Nanobody designs against peptide methionine sulfoxide reductase

The target was peptide methionine sulfoxide reductase from Alphaproteobacteria.

Target sequence: MQAFLDRFLALPAGYSEGQYGGRRYGVSVSSSADGRRRKLYAEELGGKDHVSLNLYFLASGKPLLKPCETPQARVIDFVMGFKPAP

Starting nanobody, numbered sequentially along the chain: QLQLVESGGGLVQPGGSLRLSCEASGSTSGIVYTAWYRQAPGKQRELVAWITIGGNTDYADSVKGRFTISRDNAKNTVYLQMNSLRPEDTAIYYCAALTVSRGILSTHWGKGTPVTVSS

Predicted complex (target, then binder):
Amino acid sequence: MQAFLDRFLALPAGYSEGQYGGRRYGVSVSSSADGRRRKLYAEELGGKDHVSLNLYFLASGKPLLKPCETPQARVIDFVMGFKPAP
Amino acid sequence: QLQLVESGGGLVQPGGSLRLSCEASGSTSGIVYTAWYRQAPGKQRELVAWITIGGNTDYADSVKGRFTISRDNAKNTVYLQMNSLRPEDTAIYYCAALTVSRGILSTHWGKGTPVTVSS
Repeated sequence: MQAFLDRFLALPAGYSEGQYGGRRYGVSVSSSADGRRRKLYAEELGGKDHVSLNLYFLASGKPLLKPCETPQARVIDFVMGFKPAP
Repeated sequence: QLQLVESGGGLVQPGGSLRLSCEASGSTSGIVYTAWYRQAPGKQRELVAWITIGGNTDYADSVKGRFTISRDNAKNTVYLQMNSLRPEDTAIYYCAALTVSRGILSTHWGKGTPVTVSS
């Protein structure tokens, strides 16, 4: 498993800022206490766009992606294209 | 049902160029990104470049400025333009596509295309 998981798991926990598609986003990442769920919520700063996703790790260790409002392909595209600020 | 076929590899002198192609066929609608990997003899497979369905790209540091990934949607083909080739670029180059369906992520691999950079 793949560049997507590597990039998503490398995002810092808590709030951070960066760019996606030339626009600025604030991104919040949290994990459950048992480490089985990791959540991302991003919103465009000064705009109306937002992205949400939940990543669950099943008992087998396999990842399951469950976006709340955002289509799955767009969520993956966001994570792959998001460039955190220095 | 998704099939990826690489082409364009071969023998080239240092400083030369090659363009690799990765043609996707079958169930292509679920692809969310396509990537090029390479594996040199005795080394681990490494990510070279990727392009998402939204057009975002990135590259390994070792190839930035020399390699360009691009996509032709009409042909379902992703290209890797490799310029200023060096002997250390010698490897089997693999195309890989990530698909998502109902939250399940799947990686699909091509068979690879060999690239040899040698005088």

All structures were computed, and each binding outcome is a prediction from the modelled interface, not a measurement.

1. Put simply, L105I left the binder predicted to stick about as tightly as its parent, the starting design. In CDR3, L105 had rested against target M1, F4 and P63. Isoleucine kept the first two and exchanged P63 for L65, while binder N56 lost its hydrogen bond to target D77. This nonpolar patch seemed to accept either aliphatic shape, and leucine was retained.

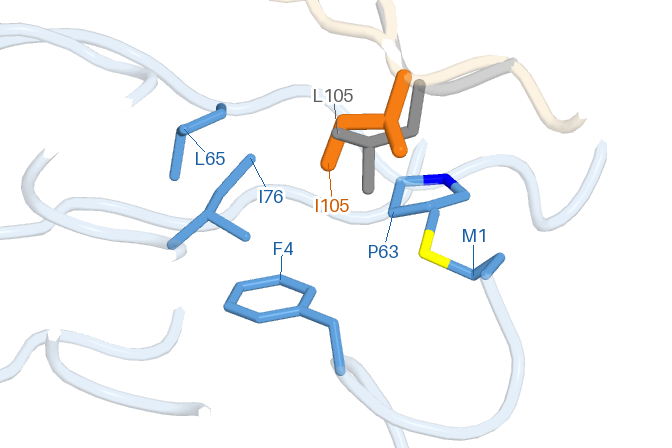
L105I is shown with the old side chain in gray, the new one in orange, and target M1, F4, P63, L65 and I76 in blue. The close-ups each come from a single predicted structure, whose polar contacts are dashed; the text counts only contacts that most of the models share.

2. The predicted verdict on N56A was essentially unchanged binding. This CDR2 asparagine had hydrogen-bonded to target D77 and lain against G81, whereas alanine only grazed G81. The amide's bond therefore appeared dispensable, perhaps because water could satisfy the same groups about as well. The parent stayed as it was.

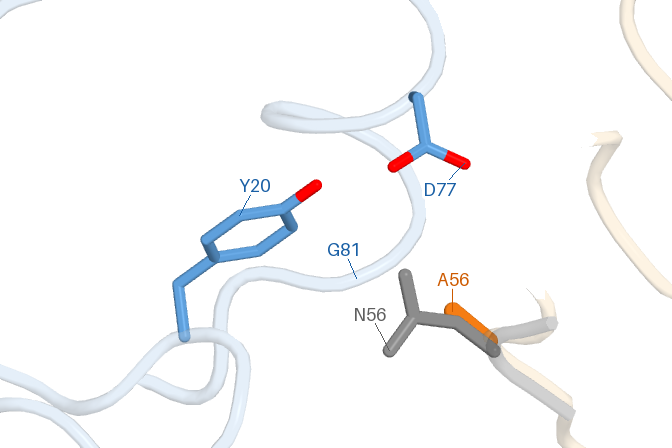
N56A is shown with target Y20, D77 and G81.

3. For G103R, the computed result was a loss of binding relative to the parent. The backbone of G103, in CDR3, had formed hydrogen bonds with the target's L65 backbone and with Q72. The arginine design could not be placed reliably, so its contacts were unknown. A long side chain may have been hard to accommodate where the two main chains came so close.

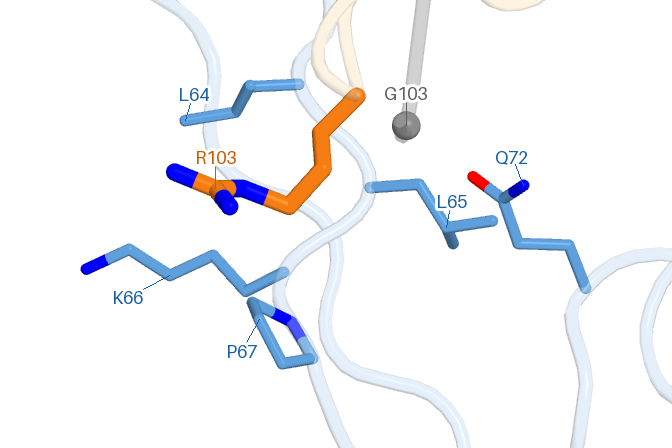
G103R is shown with target L64, L65, K66, P67 and Q72.

4. Predicted affinity after V100L stood below that of the parent. V100, also in CDR3, had sat against target Q72 and I76, and the leucine design gave no dependable bound structure for comparison. Since both residues are hydrophobic, leucine's extra length and different branching were the more plausible causes. Valine stayed.

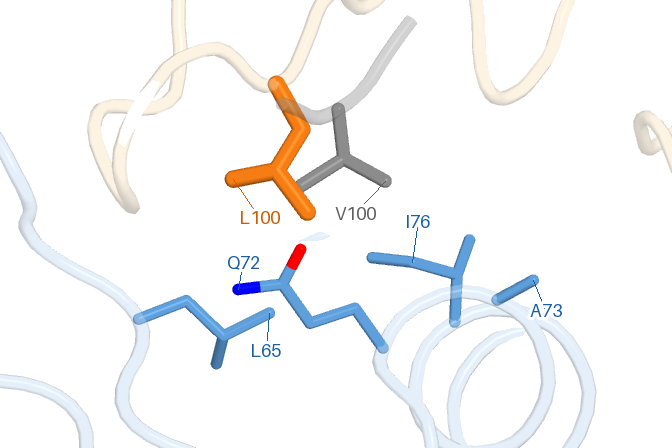
V100L is shown with target L65, Q72, A73 and I76.

5. G54S was predicted to make the nanobody a tighter binder than the parent. In CDR2, glycine had bonded to target D77 through its backbone alone. Serine kept that hydrogen bond and added one from its hydroxyl, a good donor for a carboxylate, which probably explained the gain. Elsewhere, binder V100 picked up target A73, and binder D58 lost its salt bridge to target R7. This design became the parent.

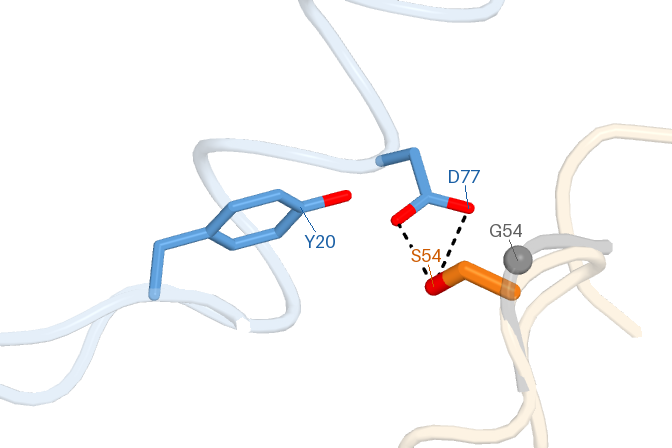
G54S is shown with target Y20 and D77.

6. In short, L98W made the modelled binder hold the target less tightly. CDR3 residue L98 had touched target M1 in the parent, while tryptophan met Q2 instead. Binder Y33 and L105 also lost their contacts with M1, and V100 left target A73. The bulky ring may have unsettled the target's N-terminus, at a cost that renewed contacts from binder Y33 to target F4 and binder D58 to target R7 did not offset.

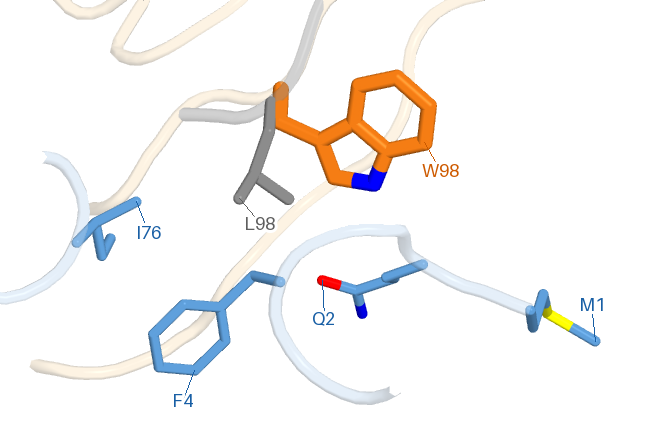
L98W is shown with target M1, Q2, F4 and I76.

7. The verdict on V32W was reduced binding in the prediction. V32, in CDR1, had fitted against A73, I76 and D77 on a target helix, and tryptophan traded D77 for Q72. New contacts formed around target A3, but binder S54 lost its backbone bond to D77, N56 left target G81, and Y33 lost its bond to target M1. The large ring seemed to shift how the binder sat on the helix, and it was not kept.

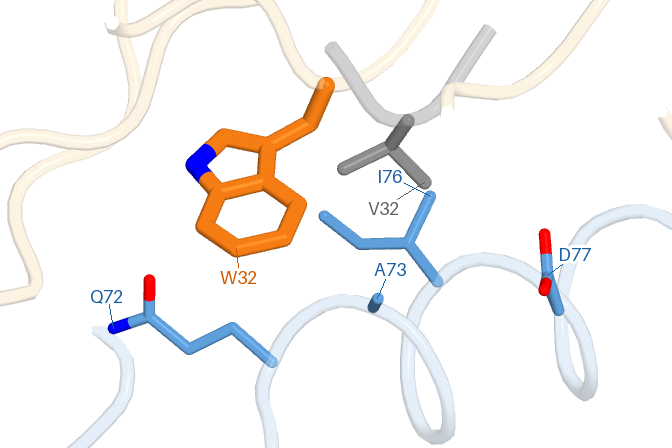
V32W is shown with target Q72, A73, I76 and D77.

8. When binding was computed for L105K, the result was a large loss relative to the parent. Leucine had been surrounded by target M1, F4, P63 and L65, all nonpolar. No trustworthy placement emerged for the lysine design, but the cost of burying a charge among those side chains was a reasonable explanation.

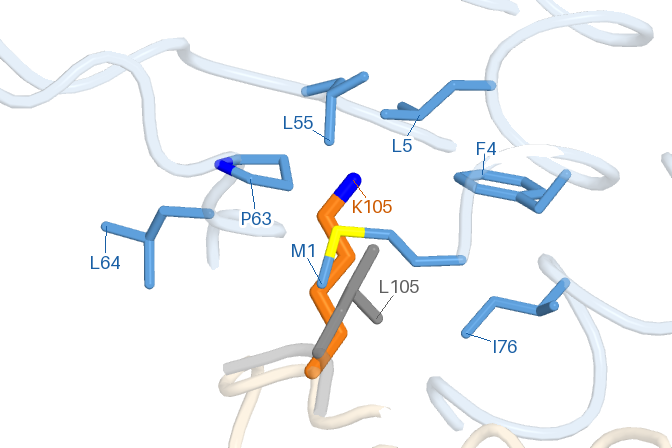
L105K is laid onto the earlier design's pose, with target M1, F4, L5, P63 and L64 among the residues drawn.

9. Expected affinity after Y33T fell far below that of the parent. This CDR1 tyrosine had spanned two parts of the target, hydrogen-bonding to the backbone of M1 and F4 while pressing against A3, I76 and M80. How the threonine design would sit was uncertain. Although threonine also carries a hydroxyl, it was presumably too short to bridge those surfaces.

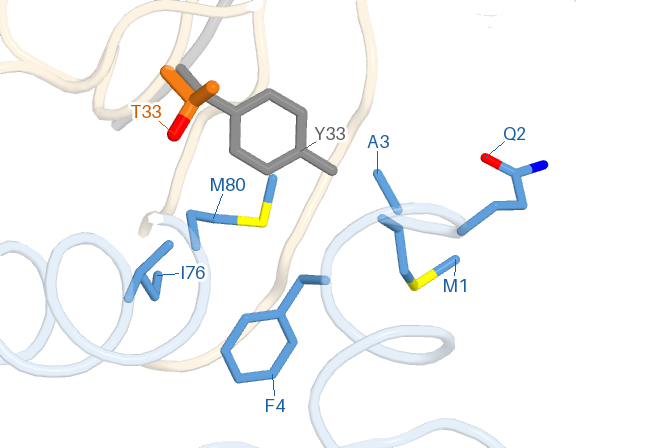
Y33T is shown with target M1, Q2, A3, F4, I76 and M80.

10. By prediction, S54H made the binder neither appreciably tighter nor looser than the parent. Serine had held target D77 through both backbone and side chain, whereas histidine made a side-chain hydrogen bond and leaned against the same residue. Binder framework residues Y37 and L47 also reached target A3, while V100 left target A73. Either side chain seemed an adequate partner for the carboxylate, and serine was carried forward.

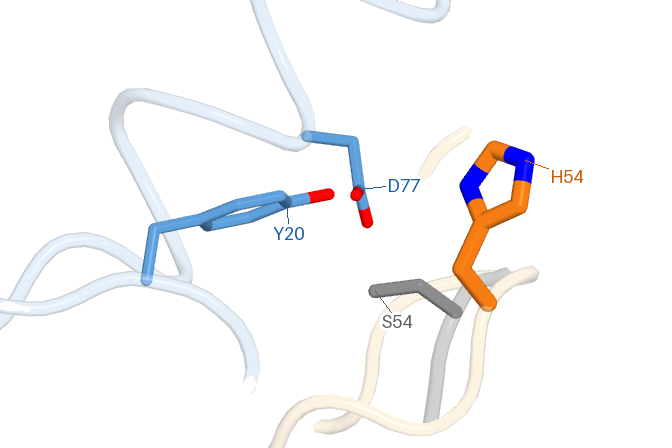
S54H is shown with target Y20 and D77.

11. Put plainly, G103H was predicted to make the binder stick far less tightly. Glycine's backbone bonds to target L65 and Q72 could not be assessed in this design, because its position on the target was unresolved. As with arginine, the added side chain may have crowded the site or disfavored a loop conformation that glycine adopts easily.

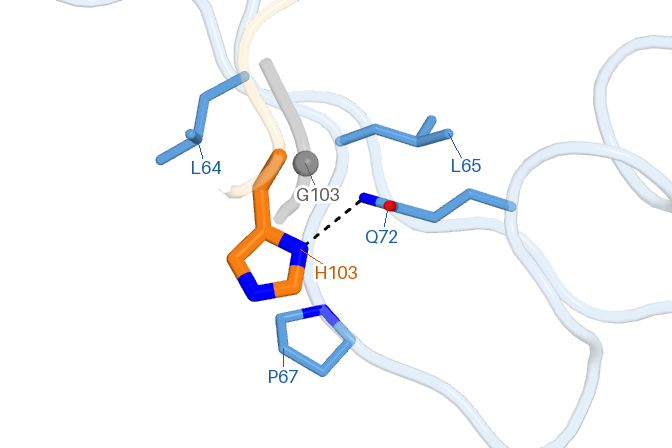
G103H is shown with target L64, L65, P67 and Q72.

12. The computed verdict on T52I was weaker binding. T52, in CDR2, had contacted target M80, and isoleucine touched D77 as well. Binder S54 lost its backbone bond to D77, and binder N56 and Y33 lost contacts with target G81 and M1, respectively. A larger nonpolar group beside the carboxylate may have disturbed its polar partners. New CDR3 contacts with target K62 and P63 did not make up the difference.

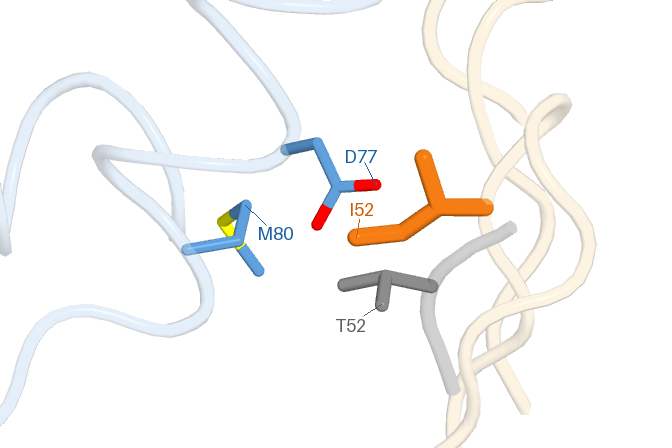
T52I is shown with target D77 and M80.

13. Binding was modelled for G103M, and the result was a loss against the parent. Methionine preserved the backbone pairing with target L65 and lay along L65, K66 and P67, but glycine's bond to target Q72 disappeared. Extra packing, here and elsewhere, was apparently worth less than the close fit glycine allowed, consistent with the arginine and histidine designs. G103 remained.

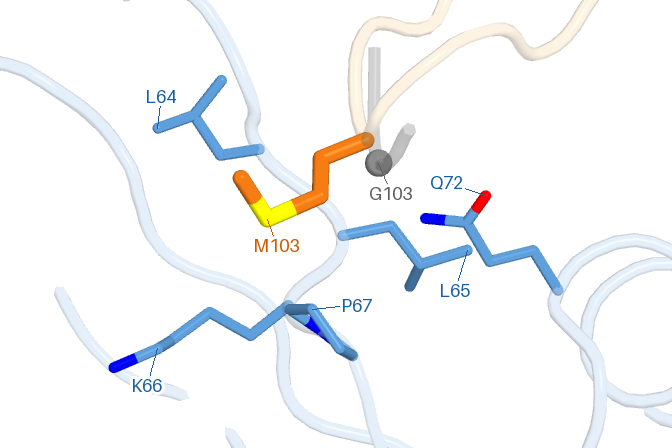
G103M is shown with target L64, L65, K66, P67 and Q72.

14. Predicted affinity after W50Y stood above that of the parent. The CDR2 tryptophan had lain against target R7 and M80. Tyrosine kept both contacts and added hydrogen bonds to R7 and the M80 backbone, suggesting that a smaller ring with a hydroxyl suited this partly polar site. Binder D58 regained its salt bridge to R7, and binder L47 and Y33 gained packing against target A3 and F4, although Y33 lost its bond to target M1. The new parent carried W50Y+G54S.

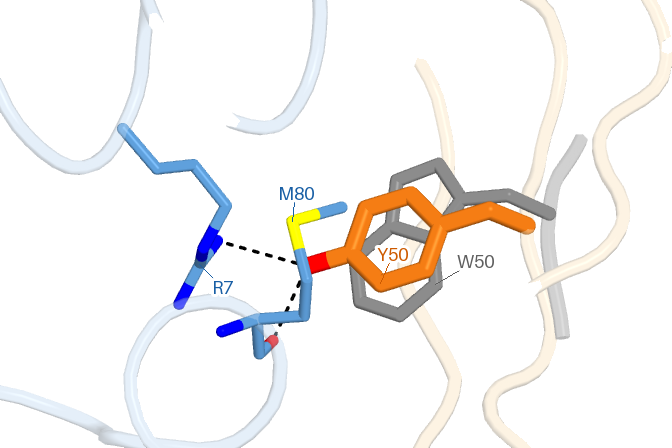
W50Y is shown with target R7 and M80.

15. I53V was expected to make the nanobody a looser binder than the parent. Both isoleucine and valine at this CDR2 position only brushed target D77, and the one change elsewhere was a restored hydrogen bond from binder Y33 to the target's M1 backbone. The contacts did not explain the loss. Isoleucine was kept.

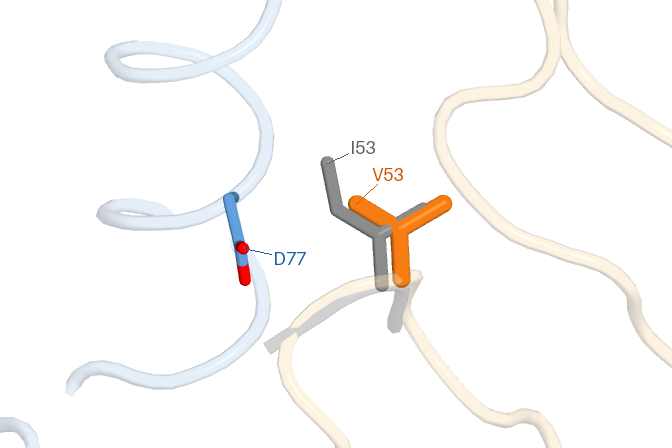
I53V is shown with target D77.

16. In simple terms, L105E loosened the binder's predicted grip. Of leucine's target partners, M1, F4, P63 and L65, glutamate kept only M1. Binder G103 also lost its backbone pairing with L65, V100 came away from target I76, and Y33 stopped packing against F4. As with lysine, a charged group appeared ill suited to this hydrophobic patch, and the disturbance spread along CDR3.

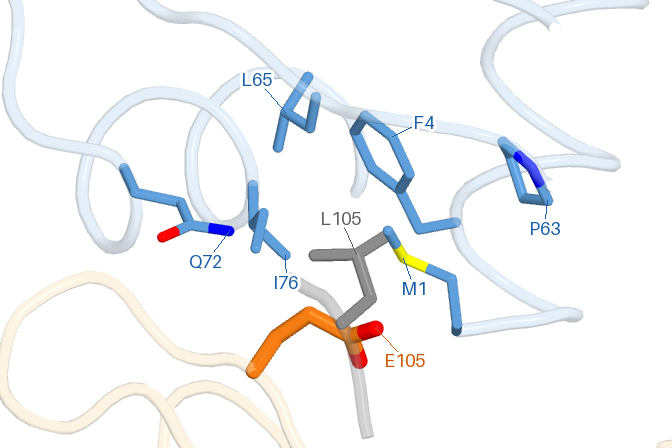
L105E is shown with target M1, F4, P63, L65, Q72 and I76.

17. For S106Y, the computed result was a gain in binding over the parent. This CDR3 serine had made no consistent target contact, and tyrosine only skimmed Q2, so direct contact explained little. Binder L98 and L105 moved from target M1 to Q2, L105 gained target L5, and binder T107 lost its bond to the M1 backbone. The benefit may have come indirectly from this repacking of the target's N-terminus. S106Y was carried forward.

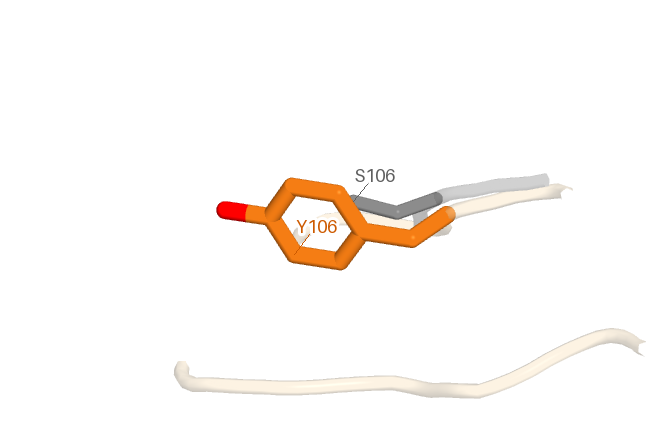
S106Y is shown with no target residue close enough to be drawn.

18. Modelled affinity after L105Y lay far below that of the parent. Leucine had nestled against target Q2, F4 and L5, whereas tyrosine touched M1 and hydrogen-bonded to the P63 backbone. Binder Y33 lost both its packing and its hydrogen bond with target F4, and Y33, L98 and T107 returned to target M1. The ring was probably too bulky or too polar for the space leucine had filled, and the parent was retained.

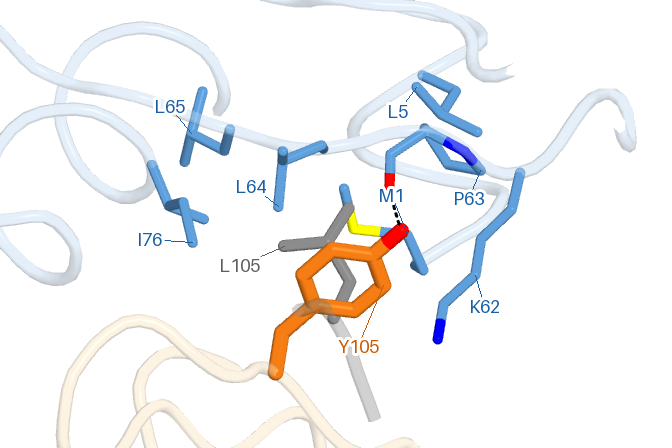
L105Y is shown with target M1, L5, K62, P63, L64, L65 and I76.

The best overall was design 17, W50Y+G54S+S106Y. It was predicted to bind far better than the starting nanobody, and its interface was modelled with confidence.

Final sequence: QLQLVESGGGLVQPGGSLRLSCEASGSTSGIVYTAWYRQAPGKQRELVAYITISGNTDYADSVKGRFTISRDNAKNTVYLQMNSLRPEDTAIYYCAALTVSRGILYTHWGKGTPVTVSS

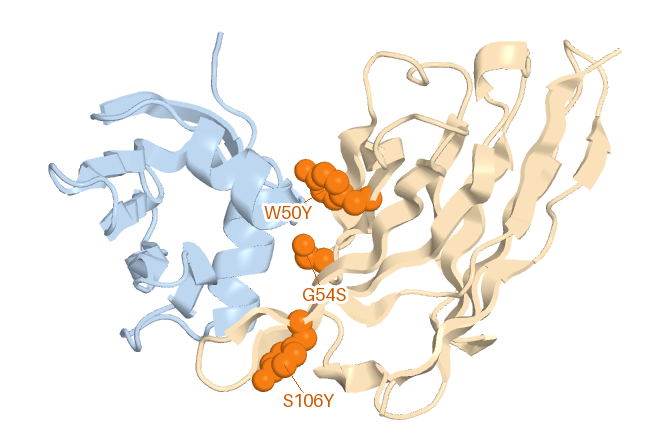
The whole final complex is shown with the target in pale blue, the binder in pale orange, and the side chains of W50Y+G54S+S106Y as orange spheres.

The predictions favored a binder that covered the target's nonpolar surface around F4, I76 and M80. Binder Y33 supplied an aromatic bridge across it, and position 105 needed a medium aliphatic side chain, with isoleucine matching leucine in the starting design. Compact valines at binder 32 and 100 suited the target helix around A73 and I76, and glycine was preferred at 103, where CDR3 paired with the target's L65 backbone. Around that core, the predictions rewarded tyrosine at binder 50 for target R7 and M80, a hydrogen-bonding serine or histidine at 54 for target D77, and tyrosine at 106 for less clear reasons. Binder N56 tolerated alanine.

On the binder, the predictions argued against a charge or tyrosine at 105, large side chains at 103, shortening Y33 or I53, and added bulk at 32, 52, 98 or 100.